# Nanobody substitutions against a DUF1801 domain-containing protein

Target, a DUF1801 domain-containing protein: MTDPRVEEYLAGLADLDARVLPRVQEVRSIVAELAPEAVESFSYGLVGWKLRRKPLLYVGGFARHVGLYATPSGHEAFAAELSQYKQGKGSVQLPLDRDLPTDLVRRIVAFRVEQVAGG

Starting nanobody: EVQLLESGGGLVQPGGSLRLSCAASGRTSSVAETGWFRQAPGKGREFVATINLLLGSTYYGDSVKGRFTISRDNSKNTAYLQMNSLRAEDTAVYYCAAGRRHGLGNPVNESDAYWGQGTQVTVSS

Here is the predicted structure of the unmutated complex.
């Protein structure tokens, strides 16, 4: 089930670099695979997911990168591998001039699913 | 579209405090950051503070750092600016701004932002 605001947002990504939309869609596919019960919505200008009413992660497209927002503890758990990317607390910039690190994204999502559903 | 309603401005003595509020309505799910700018007579618009609504991280202009605190209540779509230790040079019209981009460590992009009407803050003896 897709929030209509997510579809509107994705359509707007066509105004950015052509690599942005496919990468955002790849992250969405990963979340759908690993967290099929998560509810997708549009919040804070980003595509976000909640699992069991708790925030799981957010993704957005920007001029020169894809932004991933997986909480401070989620990013801290992968600090060594994320150190090659520009980061804020709970956020990382995945630049368009490098391949999307699909395996790393999968492991981050899986980790967040375990954290949120750990009961 | 997003509409912003500022409140809390007024007249205060030096050393006093005021709390500004910025309530957002409309398509608020598109707002990534909220911030405050100010403009004194004869001066350009000055960045005051910004807060990332998702992460809660904050950034301040050098002239207000340590005296002003920005916060938000996402359940009310409202941002606040607590202004302490006010000085005459803080006298300005304060504008709330809502940005659609995540510019952590950078001011809200003025060309891509929604703006409030402004509220007057006057610090005078």

The target's site includes an aromatic patch (Phe42, Tyr44, Tyr58, Phe62, Tyr69), the charged helix residues Arg5 and Glu8, and the polar strand residues His65 and Gln93. All three nanobody binding loops, CDR1 to CDR3, meet target Tyr44.

Every structure and effect described here comes from computational prediction, not measurement. Numbering is sequential along each chain, and residues belong to the nanobody unless marked as the target's. Each mutant is built on and compared with the template, the best design so far.

## CDR1, CDR2 and the target's Tyr44 loop

What happens with proline in place of Ser30 and aspartate in place of Leu54?

Predicted affinity decreases sharply, and no reliable complex emerges. Ser30 only grazes the target, whereas Leu54 nestles against target Tyr44, Tyr58 and Tyr69. A charge probably suits those rings poorly, though proline may also distort CDR1.

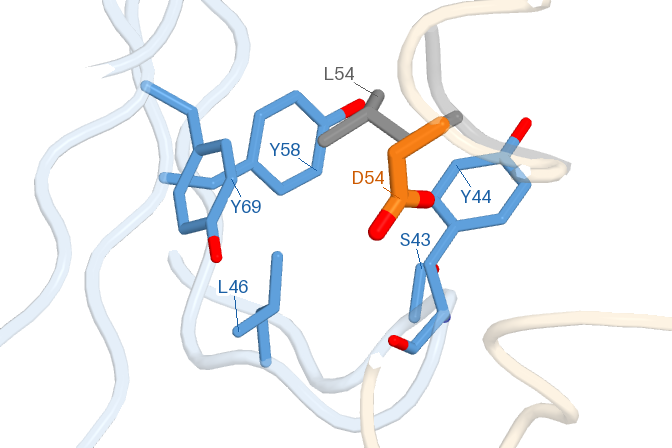
Aspartate (orange) in place of Leu54 (gray), with target Tyr44, Tyr58 and Tyr69 (blue), laid onto the template's pose. Each close-up shows one of several predicted models, with close polar atoms joined by dashes; the discussion ignores those that don't recur across predictions.

What about lysine in place of Ser30 and asparagine in place of Leu54?

The calculation strongly disfavors this pair and cannot place the nanobody with confidence. Even a neutral polar group may be a poor match for the tyrosines, although lysine could share the blame.

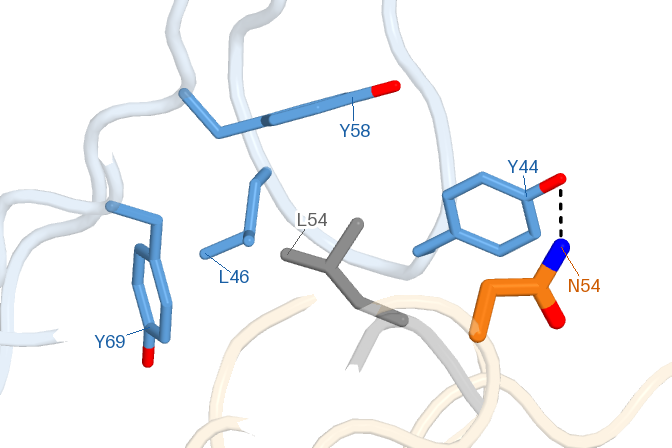
Asparagine in place of Leu54, with target Tyr44, Leu46, Tyr58 and Tyr69.

How does a mutant fare with glycine in place of Ser29, tryptophan in place of Val31 and valine in place of His102?

It is expected to reduce affinity greatly, and its binding position is uncertain. In the template, Ser29 hydrogen-bonds to target Arg5 and pairs its backbone with target Tyr44 and Gly45, while His102 bonds to that tyrosine's backbone. Flexible glycine and bulky tryptophan may disturb this pairing, and valine's side chain cannot hydrogen-bond.

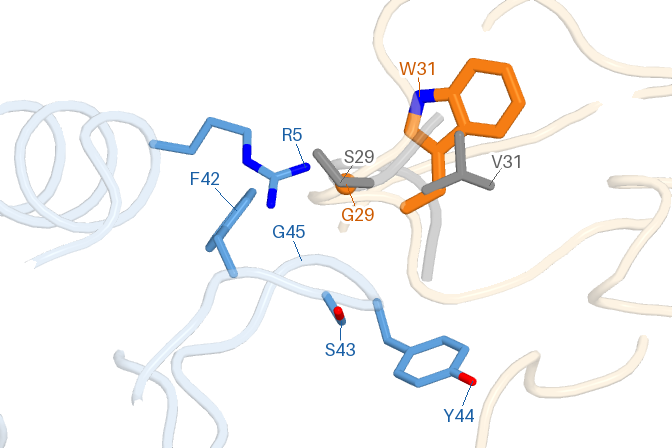
Glycine at 29 and tryptophan at 31 in the template's pose, with target Arg5, Phe42 and Tyr44.

What follows from aspartate in place of Ser29, threonine in place of Leu55 and serine in place of Arg101?

Predicted affinity increases, and this mutant becomes the template. Asp29 keeps the backbone pairing and turns the hydrogen bond with target Arg5 into a salt bridge, while Arg27 settles against the same arginine. Thr55 still rests on target Tyr69, and Ser101 brushes target Phe62. The charge pairing plausibly helps, but its effect is not isolated.

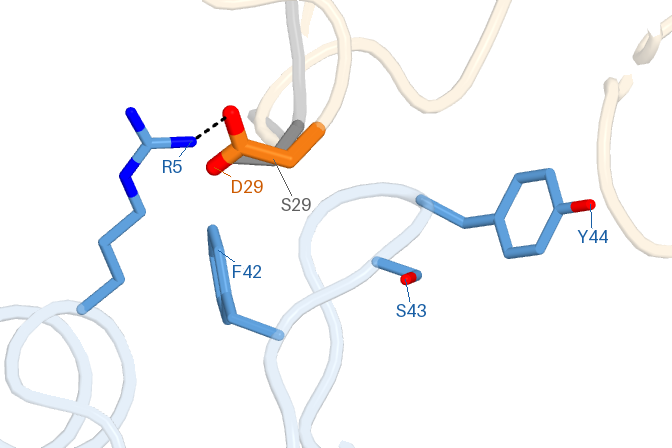
Aspartate in place of Ser29, with target Arg5, Phe42 and Tyr44.

What is the effect of glycine in place of Glu33 and valine in place of Asn52?

The pair is favored by the calculation and carried forward. Neither position has a lasting contact with the target before or after, so contacts do not explain the gain.

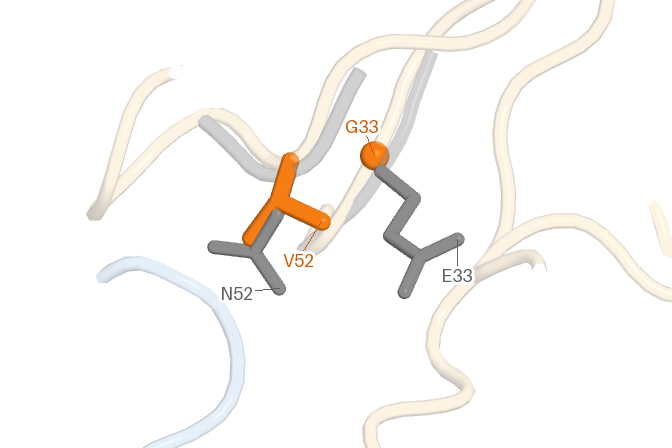
Glycine at 33 and valine at 52, with no target residue near enough to draw.

## The loops around target Phe62, Tyr69 and Phe42

What comes of threonine in place of Ala32, tryptophan in place of His102 and tyrosine in place of Leu104?

Predicted affinity is essentially unchanged, so the template stays. Trp102 gives up histidine's contacts, but Tyr104 takes over the packing against target Leu46 and Phe62 and adds a backbone bond to target His65. Framework Asn74 loses its hydrogen bond to target Tyr44. Gains and losses appear to cancel.

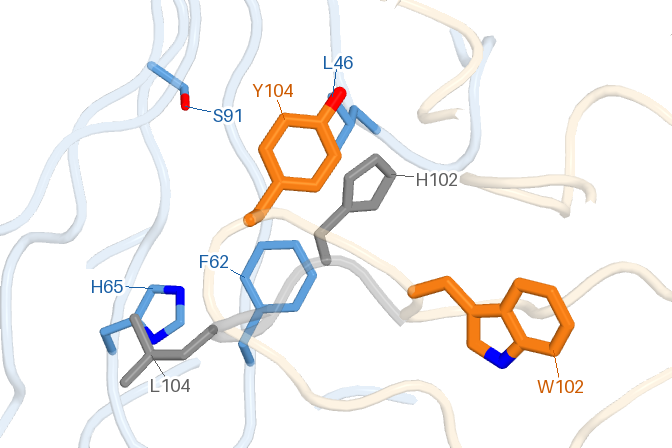
Tyrosine at 104 and tryptophan at 102, template overlaid, with target Leu46, Phe62 and His65.

What about proline in place of His102 and lysine in place of Val108?

A large decrease in affinity is predicted. Pro102 keeps neither histidine's hydrogen bond nor its packing, and Lys108 adds no contact. Losing this CDR3 anchor without compensation is a likely cause.

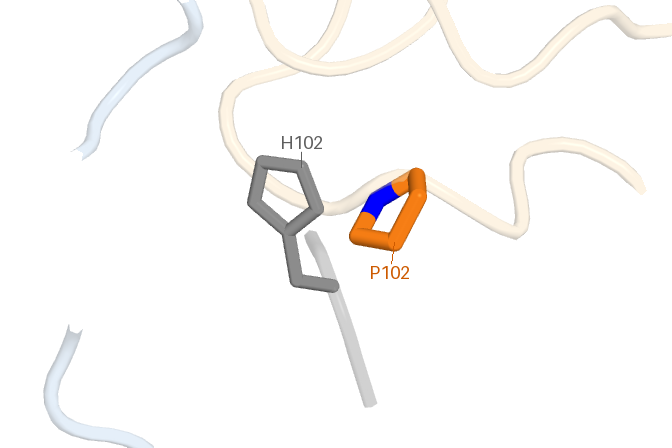
Proline in place of His102, template overlaid, with no target residue near enough to draw.

How do methionine in place of Leu54, serine in place of Thr55 and leucine in place of Ser57 fare?

They are strongly disfavored by the calculation. Met54 still reaches all three target tyrosines and adds target Leu46, but Ser55 lets go of target Tyr69, and position 57 remains peripheral. Threonine's methyl group or the branched shape of Leu54 may matter.

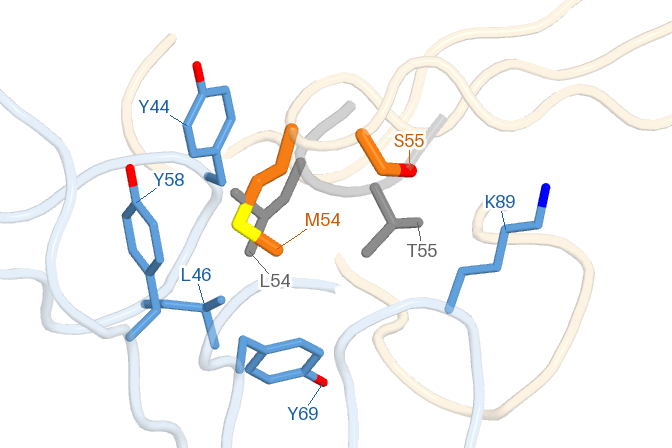
Methionine at 54 and serine at 55, with target Tyr44, Tyr58 and Tyr69.

What happens with leucine in place of Asp29, methionine in place of Ser30 and proline in place of Ala32?

Predicted affinity decreases steeply, leaving no dependable structure of the complex. Leucine cannot form aspartate's salt bridge to target Arg5, and proline may bend CDR1 out of its backbone pairing.

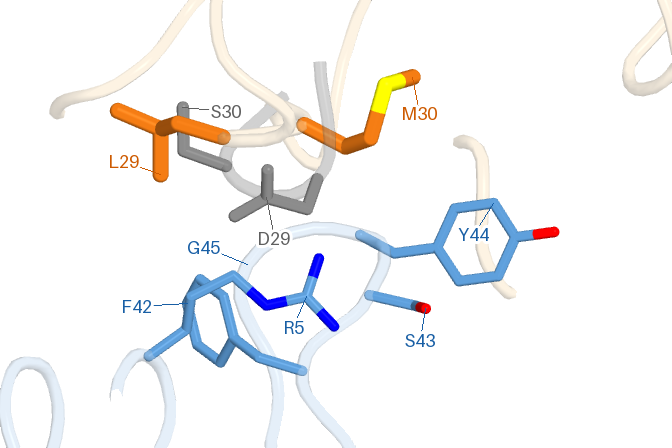
Leucine at 29 and methionine at 30 in the template's pose, with target Arg5, Phe42 and Gly45.

## CDR3 and the target's Gly45 and His65

What results from proline in place of His102, aspartate in place of Gly103 and glutamate in place of Leu104?

The calculation finds little difference, and the template is kept. Here Pro102 lies against target Phe62 and Tyr69, Glu104 meets target Gly88, and Thr55 shifts from target Tyr69 to target Lys89. This repacking may offset the loss of histidine.

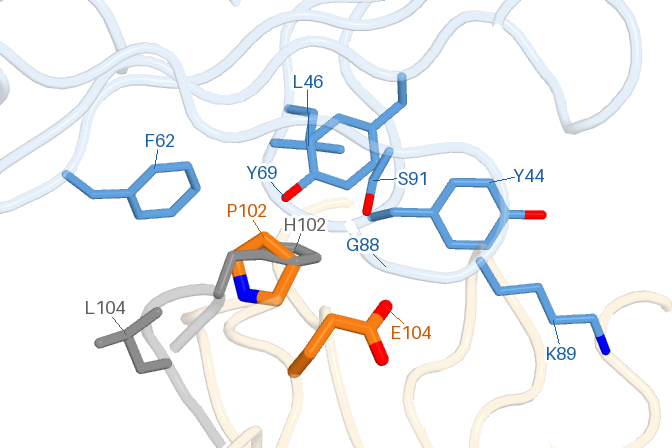
Proline at 102 and glutamate at 104, with target Phe62, Tyr69 and Gly88.

What about methionine in place of Thr34, threonine in place of Ser57 and asparagine in place of Ser101?

This set is expected to enhance affinity and becomes the template. Where serine had no stable contact, Asn101 hydrogen-bonds to the backbone of target Tyr44 and lies against target Gly45 and Phe62. The backbones of Thr55 and Gly103 gain bonds to target Lys89 and His65, respectively, while Asp29 loses its salt bridge. Asparagine's longer reach is the likeliest contributor, since Met34 and Thr57 add no contacts, but all three change together.

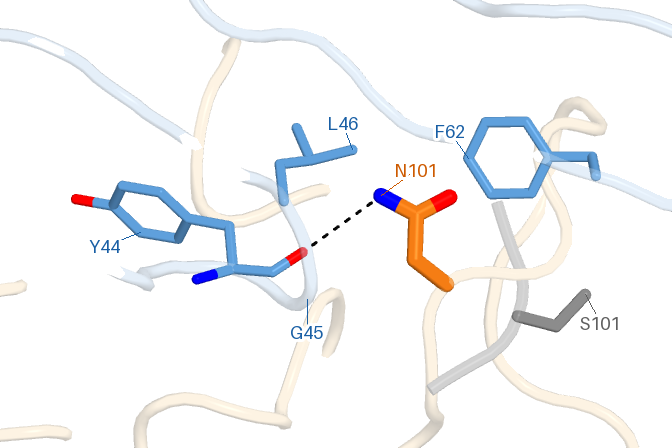
Asparagine in place of Ser101, with target Tyr44, Gly45 and Phe62.

What follows from serine in place of Asn101, proline in place of His102 and aspartate in place of Gly103?

Predicted affinity decreases. Asn101's contacts vanish, as do Gly103's backbone bonds to target His65 and Gln93. Pro102 engages target Leu46, Phe62 and Tyr69, and Asp29 regains its salt bridge, apparently without making up the loss.

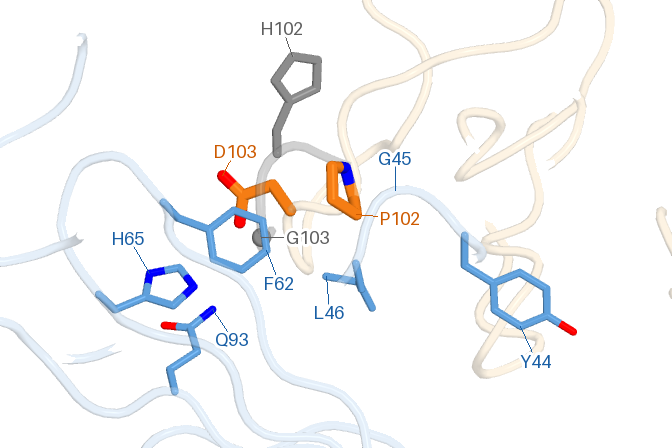
Aspartate at 103 and proline at 102, with target Phe62, His65 and Gln93.

How do aspartate in place of Gly103 and threonine in place of Asn106 fare?

The calculation disfavors them. Asp103 leans on target His65 but lacks glycine's backbone bonds, while position 106 has no lasting contact either way. Having no side chain may let glycine bring the backbone close enough to bond.

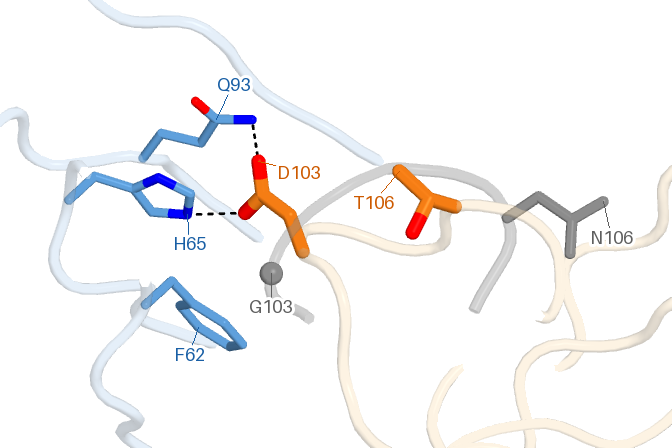
Aspartate at 103 and threonine at 106, with target Phe62, His65 and Gln93.

What is the effect of serine in place of Asn101 and alanine in place of Ser111?

The pair is expected to reduce affinity. Ser101 merely skims target Phe62, and Gly103 loses its bond to target His65. Position 111 does not engage the target, which points to Asn101 as a support for the loop.

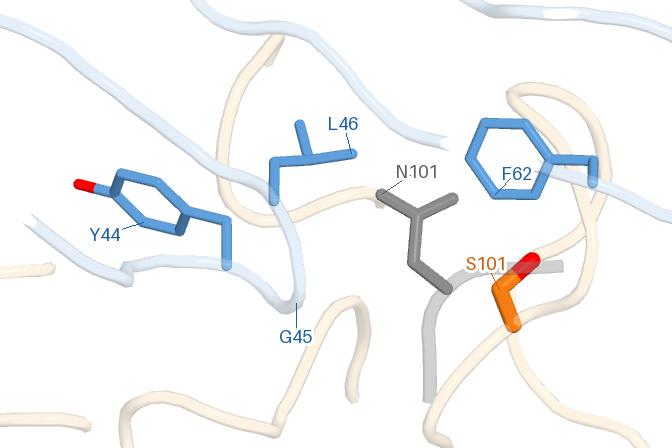
Serine in place of Asn101, with target Tyr44, Gly45 and Phe62.

## The tyrosine cluster and its polar surroundings

What comes of valine in place of Leu54 and alanine in place of Gly103?

Predicted affinity decreases greatly. Val54 still touches the target's tyrosines, but Ala103 disengages, and Asn101 loses its hold on target Tyr44 and Phe62. Even a methyl group at 103 may displace CDR3, though the shorter valine could also contribute.

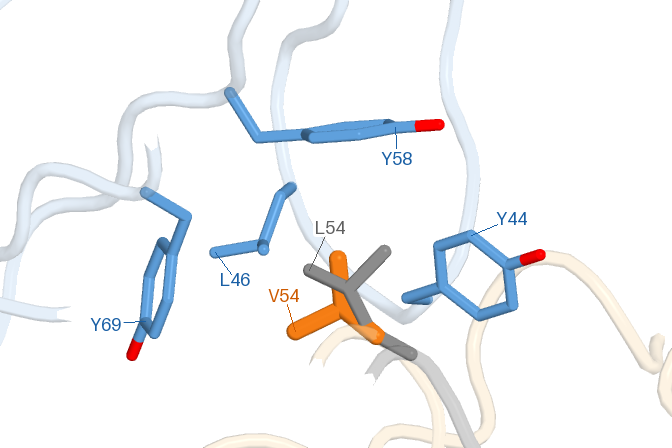
Valine in place of Leu54, with target Tyr44, Tyr58 and Tyr69.

On this template, what results from proline in place of His102, aspartate in place of Gly103 and glutamate in place of Leu104?

The previously neutral trio is now disfavored by the calculation. Pro102 and Asp103 both meet target Phe62, but the hydrogen bonds made by Gly103 and Asn101 disappear. This template seems to have more to lose.

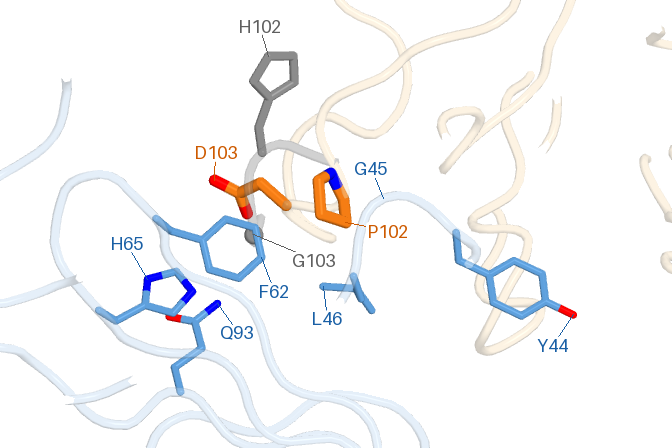
Aspartate at 103 and proline at 102, with target Leu46, Phe62 and His65.

What happens with glutamine in place of Arg27, glutamate in place of Asp29 and serine in place of Leu54?

They are expected to reduce affinity severely, and no trustworthy binding mode is found. Glutamine cannot keep Arg27's salt bridge to target Glu8, glutamate lengthens the side chain beside target Phe42, and serine offers the tyrosines little nonpolar surface. Any of these could be responsible.

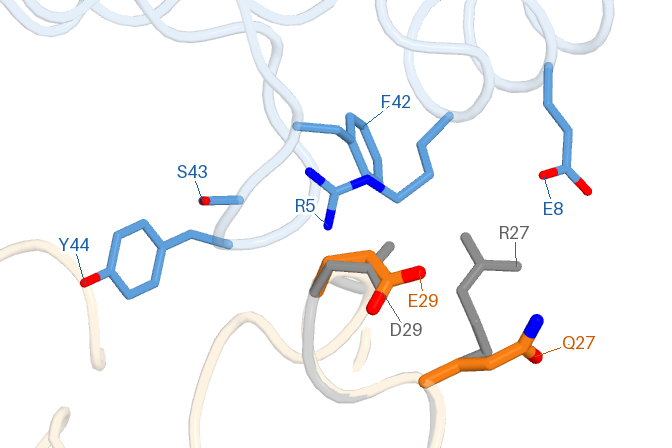
Glutamate at 29 and glutamine at 27 in the template's pose, with target Arg5, Glu8 and Phe42.

## The whole interface

The best design carries Asp29, Gly33, Met34, Val52, Thr55, Thr57 and Asn101. Its modelled interface is confident, and its predicted affinity is far above that of the starting nanobody.

Final nanobody: EVQLLESGGGLVQPGGSLRLSCAASGRTDSVAGMGWFRQAPGKGREFVATIVLLTGTTYYGDSVKGRFTISRDNSKNTAYLQMNSLRAEDTAVYYCAAGRNHGLGNPVNESDAYWGQGTQVTVSS

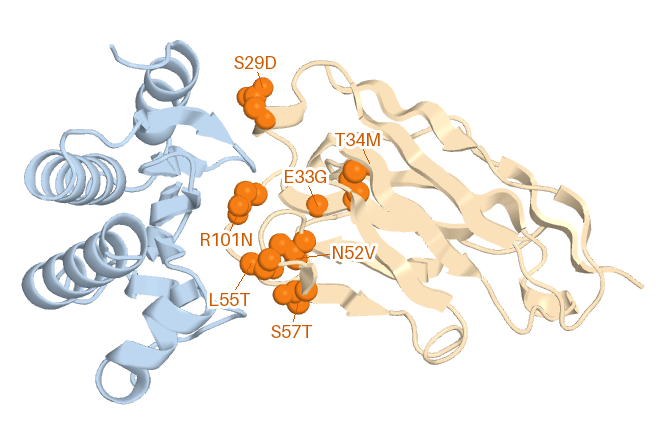
The final complex, with the target pale blue, the nanobody pale orange and the substituted side chains as orange spheres.

The predictions favor a binder that surrounds target Tyr44: leucines at 53 and 54 for nonpolar packing, asparagines at 74 and 101 for hydrogen bonds, and backbone pairing at 29. Aspartate suits position 29, although its salt bridge appears dispensable. Around this core, they favor a positive charge at 27 facing target Glu8, threonine at 55 beside target Tyr69 and Lys89, and glycine at 103 for backbone bonds to target His65 and Gln93.

Every mutant that replaces Leu54 is strongly disfavored, though each carries other substitutions too. Once CDR3 is anchored through Asn101 and Gly103, the predictions also argue against shortening the first or adding a side chain to the second.